Substitutions in a nanobody against the heme response regulator HssR

The target was HssR from Bacillota, possibly a single domain of the protein: MILTYKEFSLLACLMENAGRAFTREQLLETVWGYDYEGGTRTVDVHVQTLRTKLGESGRFIETVRGVGYRFGE

The starting binder was a nanobody (VHH): QVQLQESGGGLVQAGGSLRLSCAASGSDVFRYFAGWYRQAPGKLRELVAAILGNGAIGYADSVKGRFTISRDNAKNTVYLQMNSLKAEDTAVYYCNAMTLRSGRPDSYWGQGTQVTVSS

Computed backbone of the complex, before any changes:
Amino acid sequence: MILTYKEFSLLACLMENAGRAFTREQLLETVWGYDYEGGTRTVDVHVQTLRTKLGESGRFIETVRGVGYRFGE
Amino acid sequence: QVQLQESGGGLVQAGGSLRLSCAASGSDVFRYFAGWYRQAPGKLRELVAAILGNGAIGYADSVKGRFTISRDNAKNTVYLQMNSLKAEDTAVYYCNAMTLRSGRPDSYWGQGTQVTVSS
């Protein structure tokens, strides 16, 4: 099983900034790029996929209500 | 107490290969997540390769096709095989494990091993 480039990039962004909450818009810009035309739902789908691939460690990716996502410390 | 110890770094010529190892003591910490990061002077720390608890593997674009992460659960050890090394790969390489303790995420780091690639 291999992570896609976007799945890995999203994971890397969150892990490298553990404890920092990102909005979906910030994650979209950082991982997909400033000129990406898709919506922020793409971020939600990738987080869901990452959580599944992480198994029990999916708990490290936290939803921050009203904000977006962060990697837990 | 979990401790991570990297080894296998050193000086190598461009185009050469190195194999890094990271041995964990204390518990079965690599079964959940293992990662290799690197940090060059004046640069941000970068996640280079990761292997997840379910066996999924990911690489940074800058190393894909050249580096291979693997895990030996019986030895509680994670490896990074680095081939076709470039000067840009010069950095301190850190291994990282993540686990849940009492339902909380927890993270462990090695002290790092220097990799220097000369041209």

The site on the target combined hydrophobic helical residues (Phe8, Leu11, Ala12, Met15, Leu54 and Phe60) with the N-terminal Met1 to Leu3 and a strand carrying Glu62 and Phe71. The nanobody initially set CDR1 against target Met15, Glu56 and Ser57, CDR2 against the N-terminus and Leu54, and CDR3 against Phe60 and Phe71, while its framework Leu47 rested on target Phe8 and Ala12.

Residues are numbered sequentially along each chain, not by an antibody scheme. All structures and effects on binding came from computation, not experiment. Each mutant was made from the best design so far, the incumbent, and compared with it.

1. One would expect the F33Y mutant to bind about as tightly as the incumbent. In CDR1, Phe33 had rested against target Met15, and tyrosine added a hydroxyl to that ring. The mutant could not be placed reliably on the target, so the tie was uncertain and had no structural explanation. Phe33 stayed.

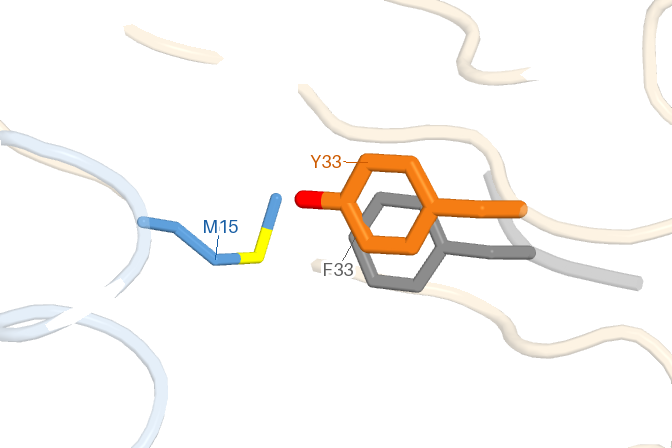
F33Y beside target Met15, with the old side chain in gray, the new one in orange and target residues in blue. In every panel, a dashed line is a polar contact in that particular model; only those that persist from model to model count as bonds in the text.

2. For L52F, the prediction was much stronger binding. This CDR2 leucine had touched target Leu54, whereas phenylalanine lay against both Leu11 and Leu54. A broad, nonpolar ring probably filled the space between these leucines more snugly. The mutant became the incumbent.

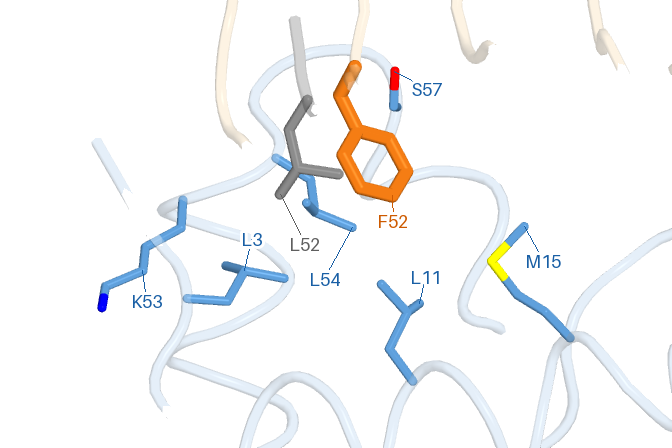
L52F among target Leu3, Leu11, Met15 and Leu54.

3. Once G55Y was in the sequence, predicted affinity was far lower. Gly55 in CDR2 had only grazed target Met1. Tyrosine formed a backbone hydrogen bond with Met1, and binder Leu47 and Phe52 gained contact with target Met15, but binder Asn54 lost its hydrogen bond to the backbone of target Lys53. Glycine tolerates backbone angles that other residues resist, so replacing it may have reshaped the loop. Gly55 was retained.

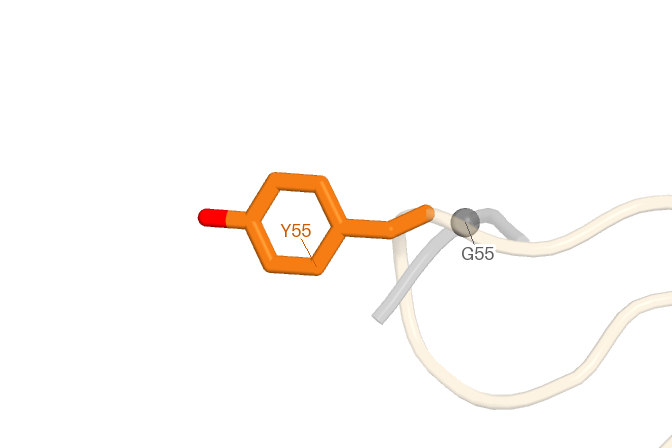
G55Y, with no target residue near enough to be drawn.

4. In the mutant combining R31K and F52L, modelled recognition of the target was much poorer. Arg31 in CDR1 had formed a salt bridge with target Glu56, while lysine found no steady partner. Leu52 touched target Leu3, Leu11, Lys53 and Leu54, and binder Tyr32 lost contact with target Phe60. Undoing the gain of mutant 2 was a plausible cause, despite the leucine's many neighbors, but this mutant could not separate the substitutions. Neither was kept.

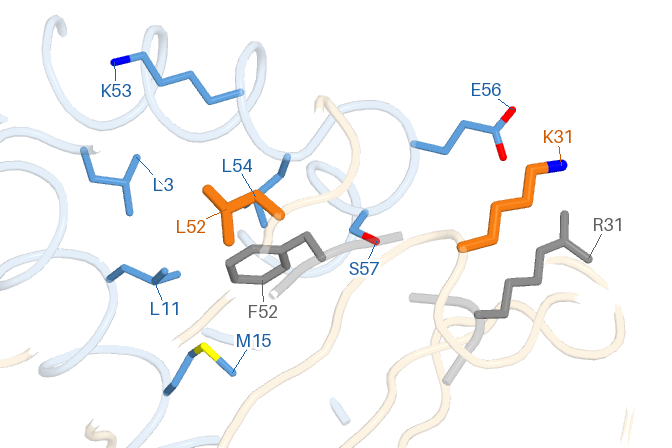
R31K and F52L, with target residues including Leu11, Leu54 and Glu56.

5. With G58N in place, predicted binding fell sharply. Gly58 in CDR2 had sat just within reach of target Leu3 and Phe8. No dependable model of the mutant complex emerged, although a polar amide would plausibly fit poorly so close to these hydrophobic residues. The incumbent stood.

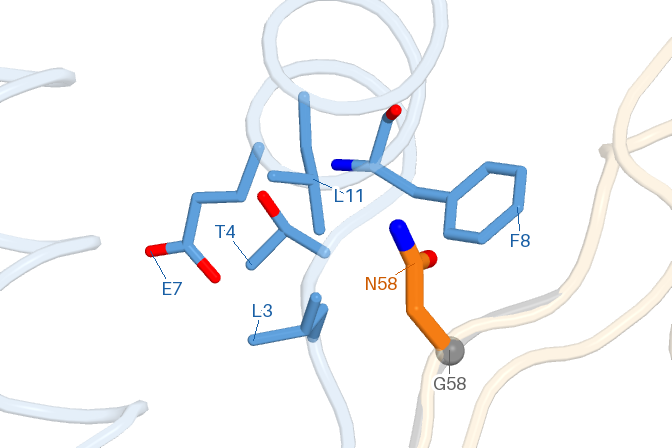
G58N laid onto the earlier design's pose, near target Leu3, Phe8 and Leu11.

6. The predicted outcome for F52Y was a large loss of affinity. Binder Phe52 had nestled against target Leu11 and Leu54, but the tyrosine mutant's placement was uncertain. Its hydroxyl may have been crowded or buried without a hydrogen-bonding partner. Phe52 remained.

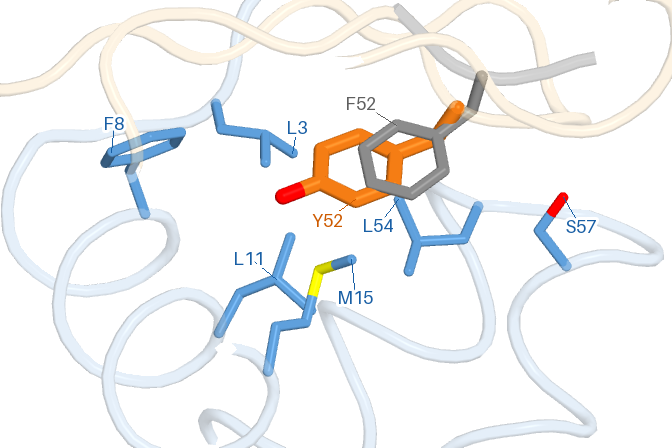
F52Y laid onto the earlier design's pose, near target Leu11, Met15 and Leu54.

7. One would expect the F52V mutant to bind far more weakly than the incumbent. Valine kept the contact with target Leu54 but no longer reached Leu11. Binder Met98 picked up target Met15, while binder Leu100 lost target Arg59. Together with the leucine and tyrosine results, this suggested that position 52 needed both bulk and a wholly nonpolar surface. Valine was discarded.

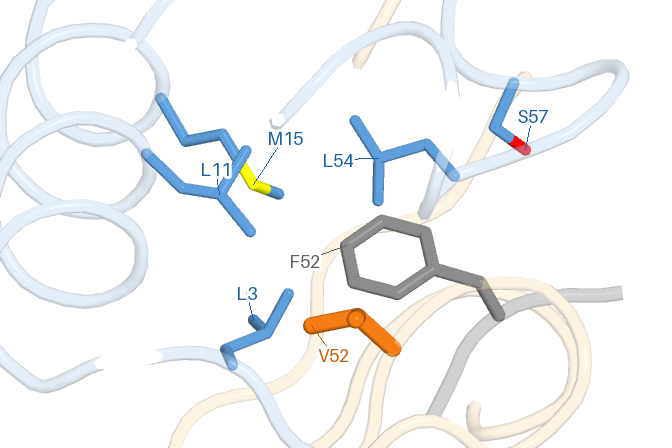
F52V among target Leu3, Leu11, Met15 and Leu54.

8. For A34G together with P105K, the prediction was stronger binding. Position 34 in CDR1 made no lasting target contact as either residue. In CDR3, Lys105 preserved the proline's contacts with target Phe60 and Glu73 and added a salt bridge to Glu62, while binder Phe52 gained target Ser57. The charge pair offered an attractive explanation, but neither substitution was tested alone. Both entered the incumbent.

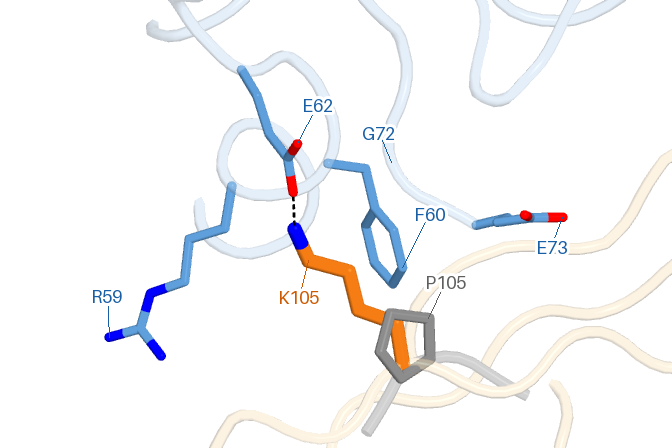
P105K near target Phe60, Glu62 and Glu73.

9. Once I57V was introduced, predicted affinity was essentially unchanged. Both residues at this CDR2 position formed backbone-to-backbone hydrogen bonds with target Met1 and Leu3 and leaned on Ile2. Both are beta-branched and suit an extended backbone, which probably mattered more than one methyl group. Ile57 stayed.

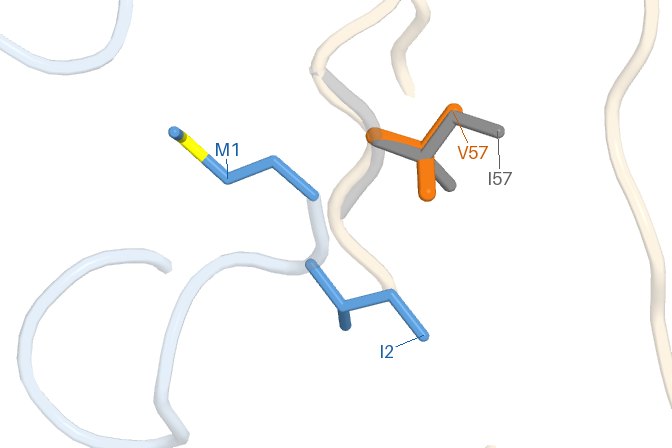
I57V beside target Met1 and Ile2.

10. In the G55V mutant, computed recognition was far poorer than in the incumbent. Where the binder's glycine had scarcely met the target, valine hydrogen-bonded through its backbone to target Met1 and touched Leu54. As with tyrosine, binder Leu47 and Phe52 gained target Met15, and binder Asn54 lost its bond to target Lys53. The same rearrangement from such different side chains suggested that the loop depended on glycine, which was kept.

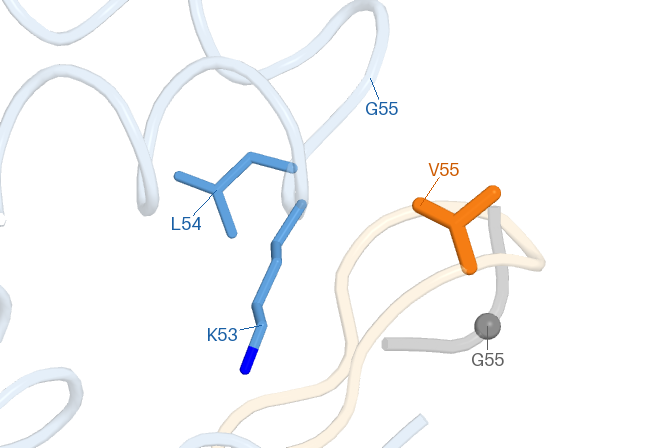
G55V near target Lys53, Leu54 and Gly55.

11. With K105R in place, predicted binding stayed about level. Arginine retained target Phe60 and Glu73, added Phe71 and hydrogen-bonded to the backbone of Gly72, but lacked the lysine's salt bridge to Glu62. Elsewhere, binder Met98 gained target Met15, and binder Tyr37 and Leu47 lost target Glu16. These changes may have offset each other, and Lys105 remained.

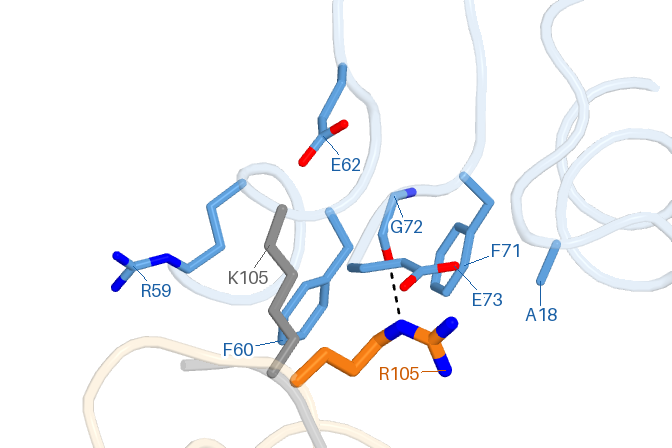
K105R near target Phe60, Glu62, Phe71, Gly72 and Glu73.

12. The predicted outcome for M98R was a gain of affinity. In the incumbent, this CDR3 methionine had lain against target Phe60 and Phe71. Arginine kept both and reached Met15, which binder Leu47 now also touched. No salt bridge appeared, so the benefit may have come from the long side chain and its flat guanidinium group fitting against this surface. The mutant became the incumbent.

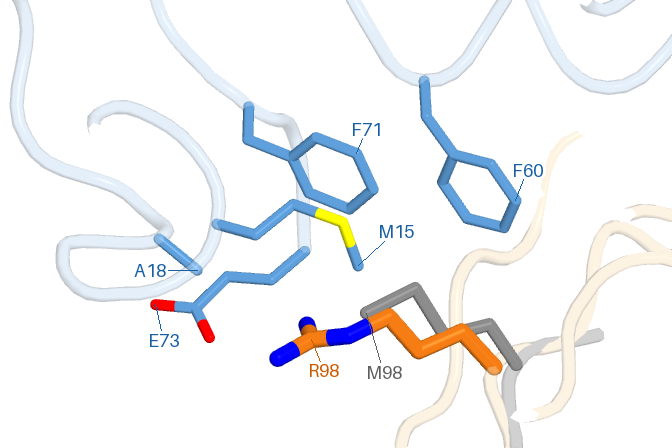
M98R against target Met15, Phe60 and Phe71.

13. One would expect the G58F mutant to bind much more weakly. Glycine had merely brushed target Leu3 and Phe8, whereas the new ring pressed on Phe8 and Ala12, and binder Leu47 lost those same partners. Binder Ile57 also lost its backbone bond to target Met1. New contacts from binder Phe33 and Tyr37 did not appear to compensate. Since asparagine had also fared badly, lack of room seemed likelier than polarity to be the problem. Gly58 stayed.

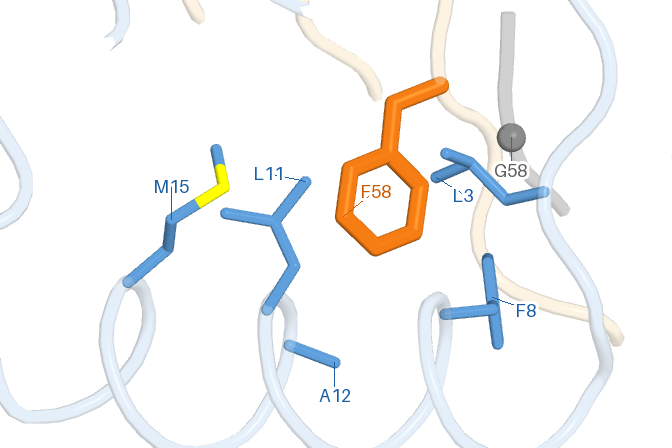
G58F near target Leu3, Phe8, Leu11 and Ala12.

14. For R31K alone, the prediction was about the same binding. Lysine again gave up the arginine's salt bridge to target Glu56 without finding another partner. That bridge apparently contributed little, which pointed to F52L as the main liability in mutant 4, although the background had since changed. Arg31 was retained.

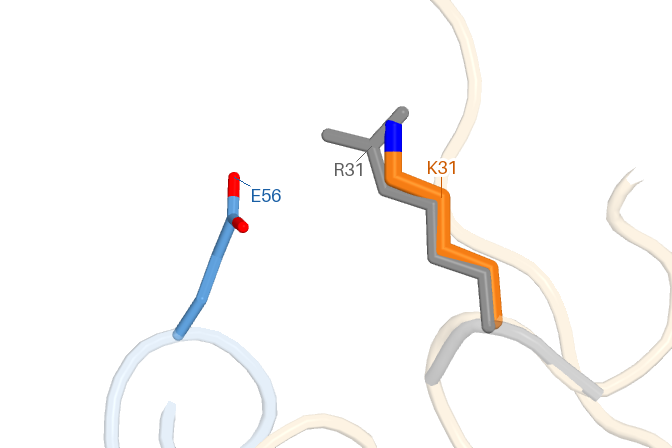
R31K beside target Glu56.

15. Once I57P was in the sequence, predicted affinity was far lower. The isoleucine's backbone bonds to target Met1 and Leu3 dwindled to glancing contact, its packing on Ile2 vanished, and binder Phe52 lost target Ser57. Proline has no amide hydrogen to donate and constrains the backbone, which probably explained why it disrupted a pairing that valine had preserved. It was discarded.

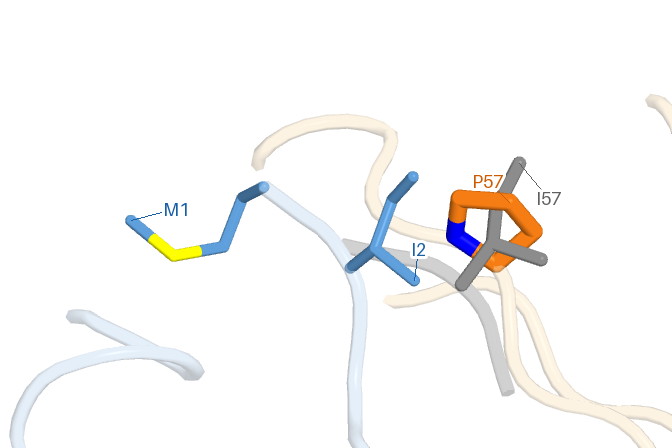
I57P beside target Met1 and Ile2.

16. In the K105R mutant, now made alongside Arg98, predicted recognition roughly equalled the incumbent's. This time arginine kept the salt bridge to target Glu62 and the contacts with Phe60, Gly72 and Glu73, and added a hydrogen bond to the backbone of Arg59. Either long, basic side chain seemed to serve, and Lys105 stayed.

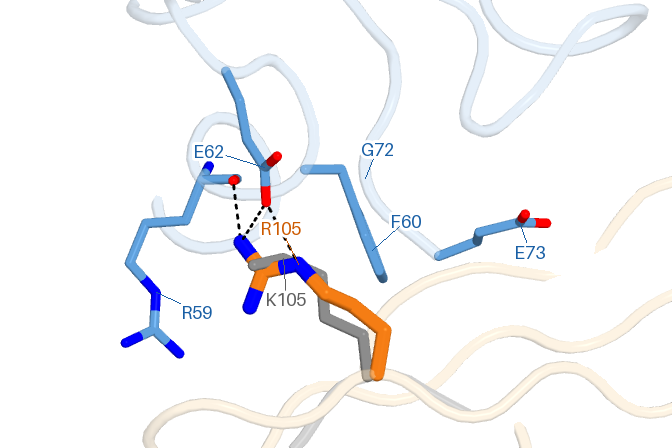
K105R near target Arg59, Phe60, Glu62, Gly72 and Glu73.

The best design overall was mutant 12, carrying A34G, L52F, M98R and P105K. It was predicted to bind far better than the starting nanobody, with a confidently modelled interface.

Its sequence was: QVQLQESGGGLVQAGGSLRLSCAASGSDVFRYFGGWYRQAPGKLRELVAAIFGNGAIGYADSVKGRFTISRDNAKNTVYLQMNSLKAEDTAVYYCNARTLRSGRKDSYWGQGTQVTVSS

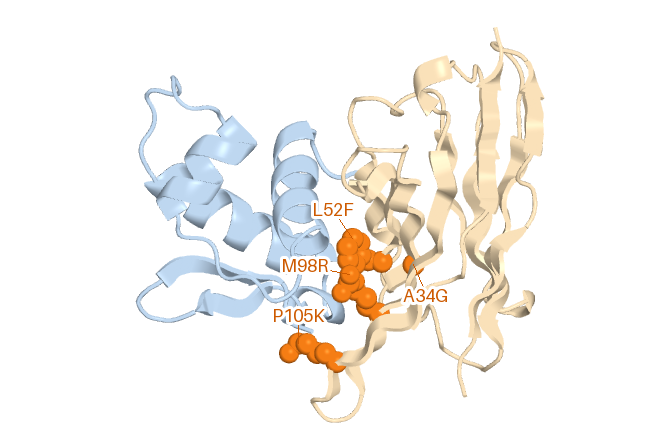
The final complex, with the target in pale blue, the binder in pale orange and side chains that differ from the start as orange spheres.

Against this target, the predictions favored phenylalanine at binder position 52, against target Leu11 and Leu54, over smaller or hydroxyl-bearing side chains. They favored isoleucine or valine at binder position 57, and not proline, for backbone pairing with the target's N-terminus. In CDR3 they preferred arginine at 98, across target Met15, Phe60 and Phe71, and accepted lysine or arginine at 105 near target Glu62, although the gain there was never separated from A34G. The salt bridge from binder position 31 appeared dispensable. Finally, they favored leaving binder Gly55 and Gly58 alone, since added side chains there, even when they made new contacts, appeared to disturb the hold of binder Asn54, Leu47 or Ile57 on the target.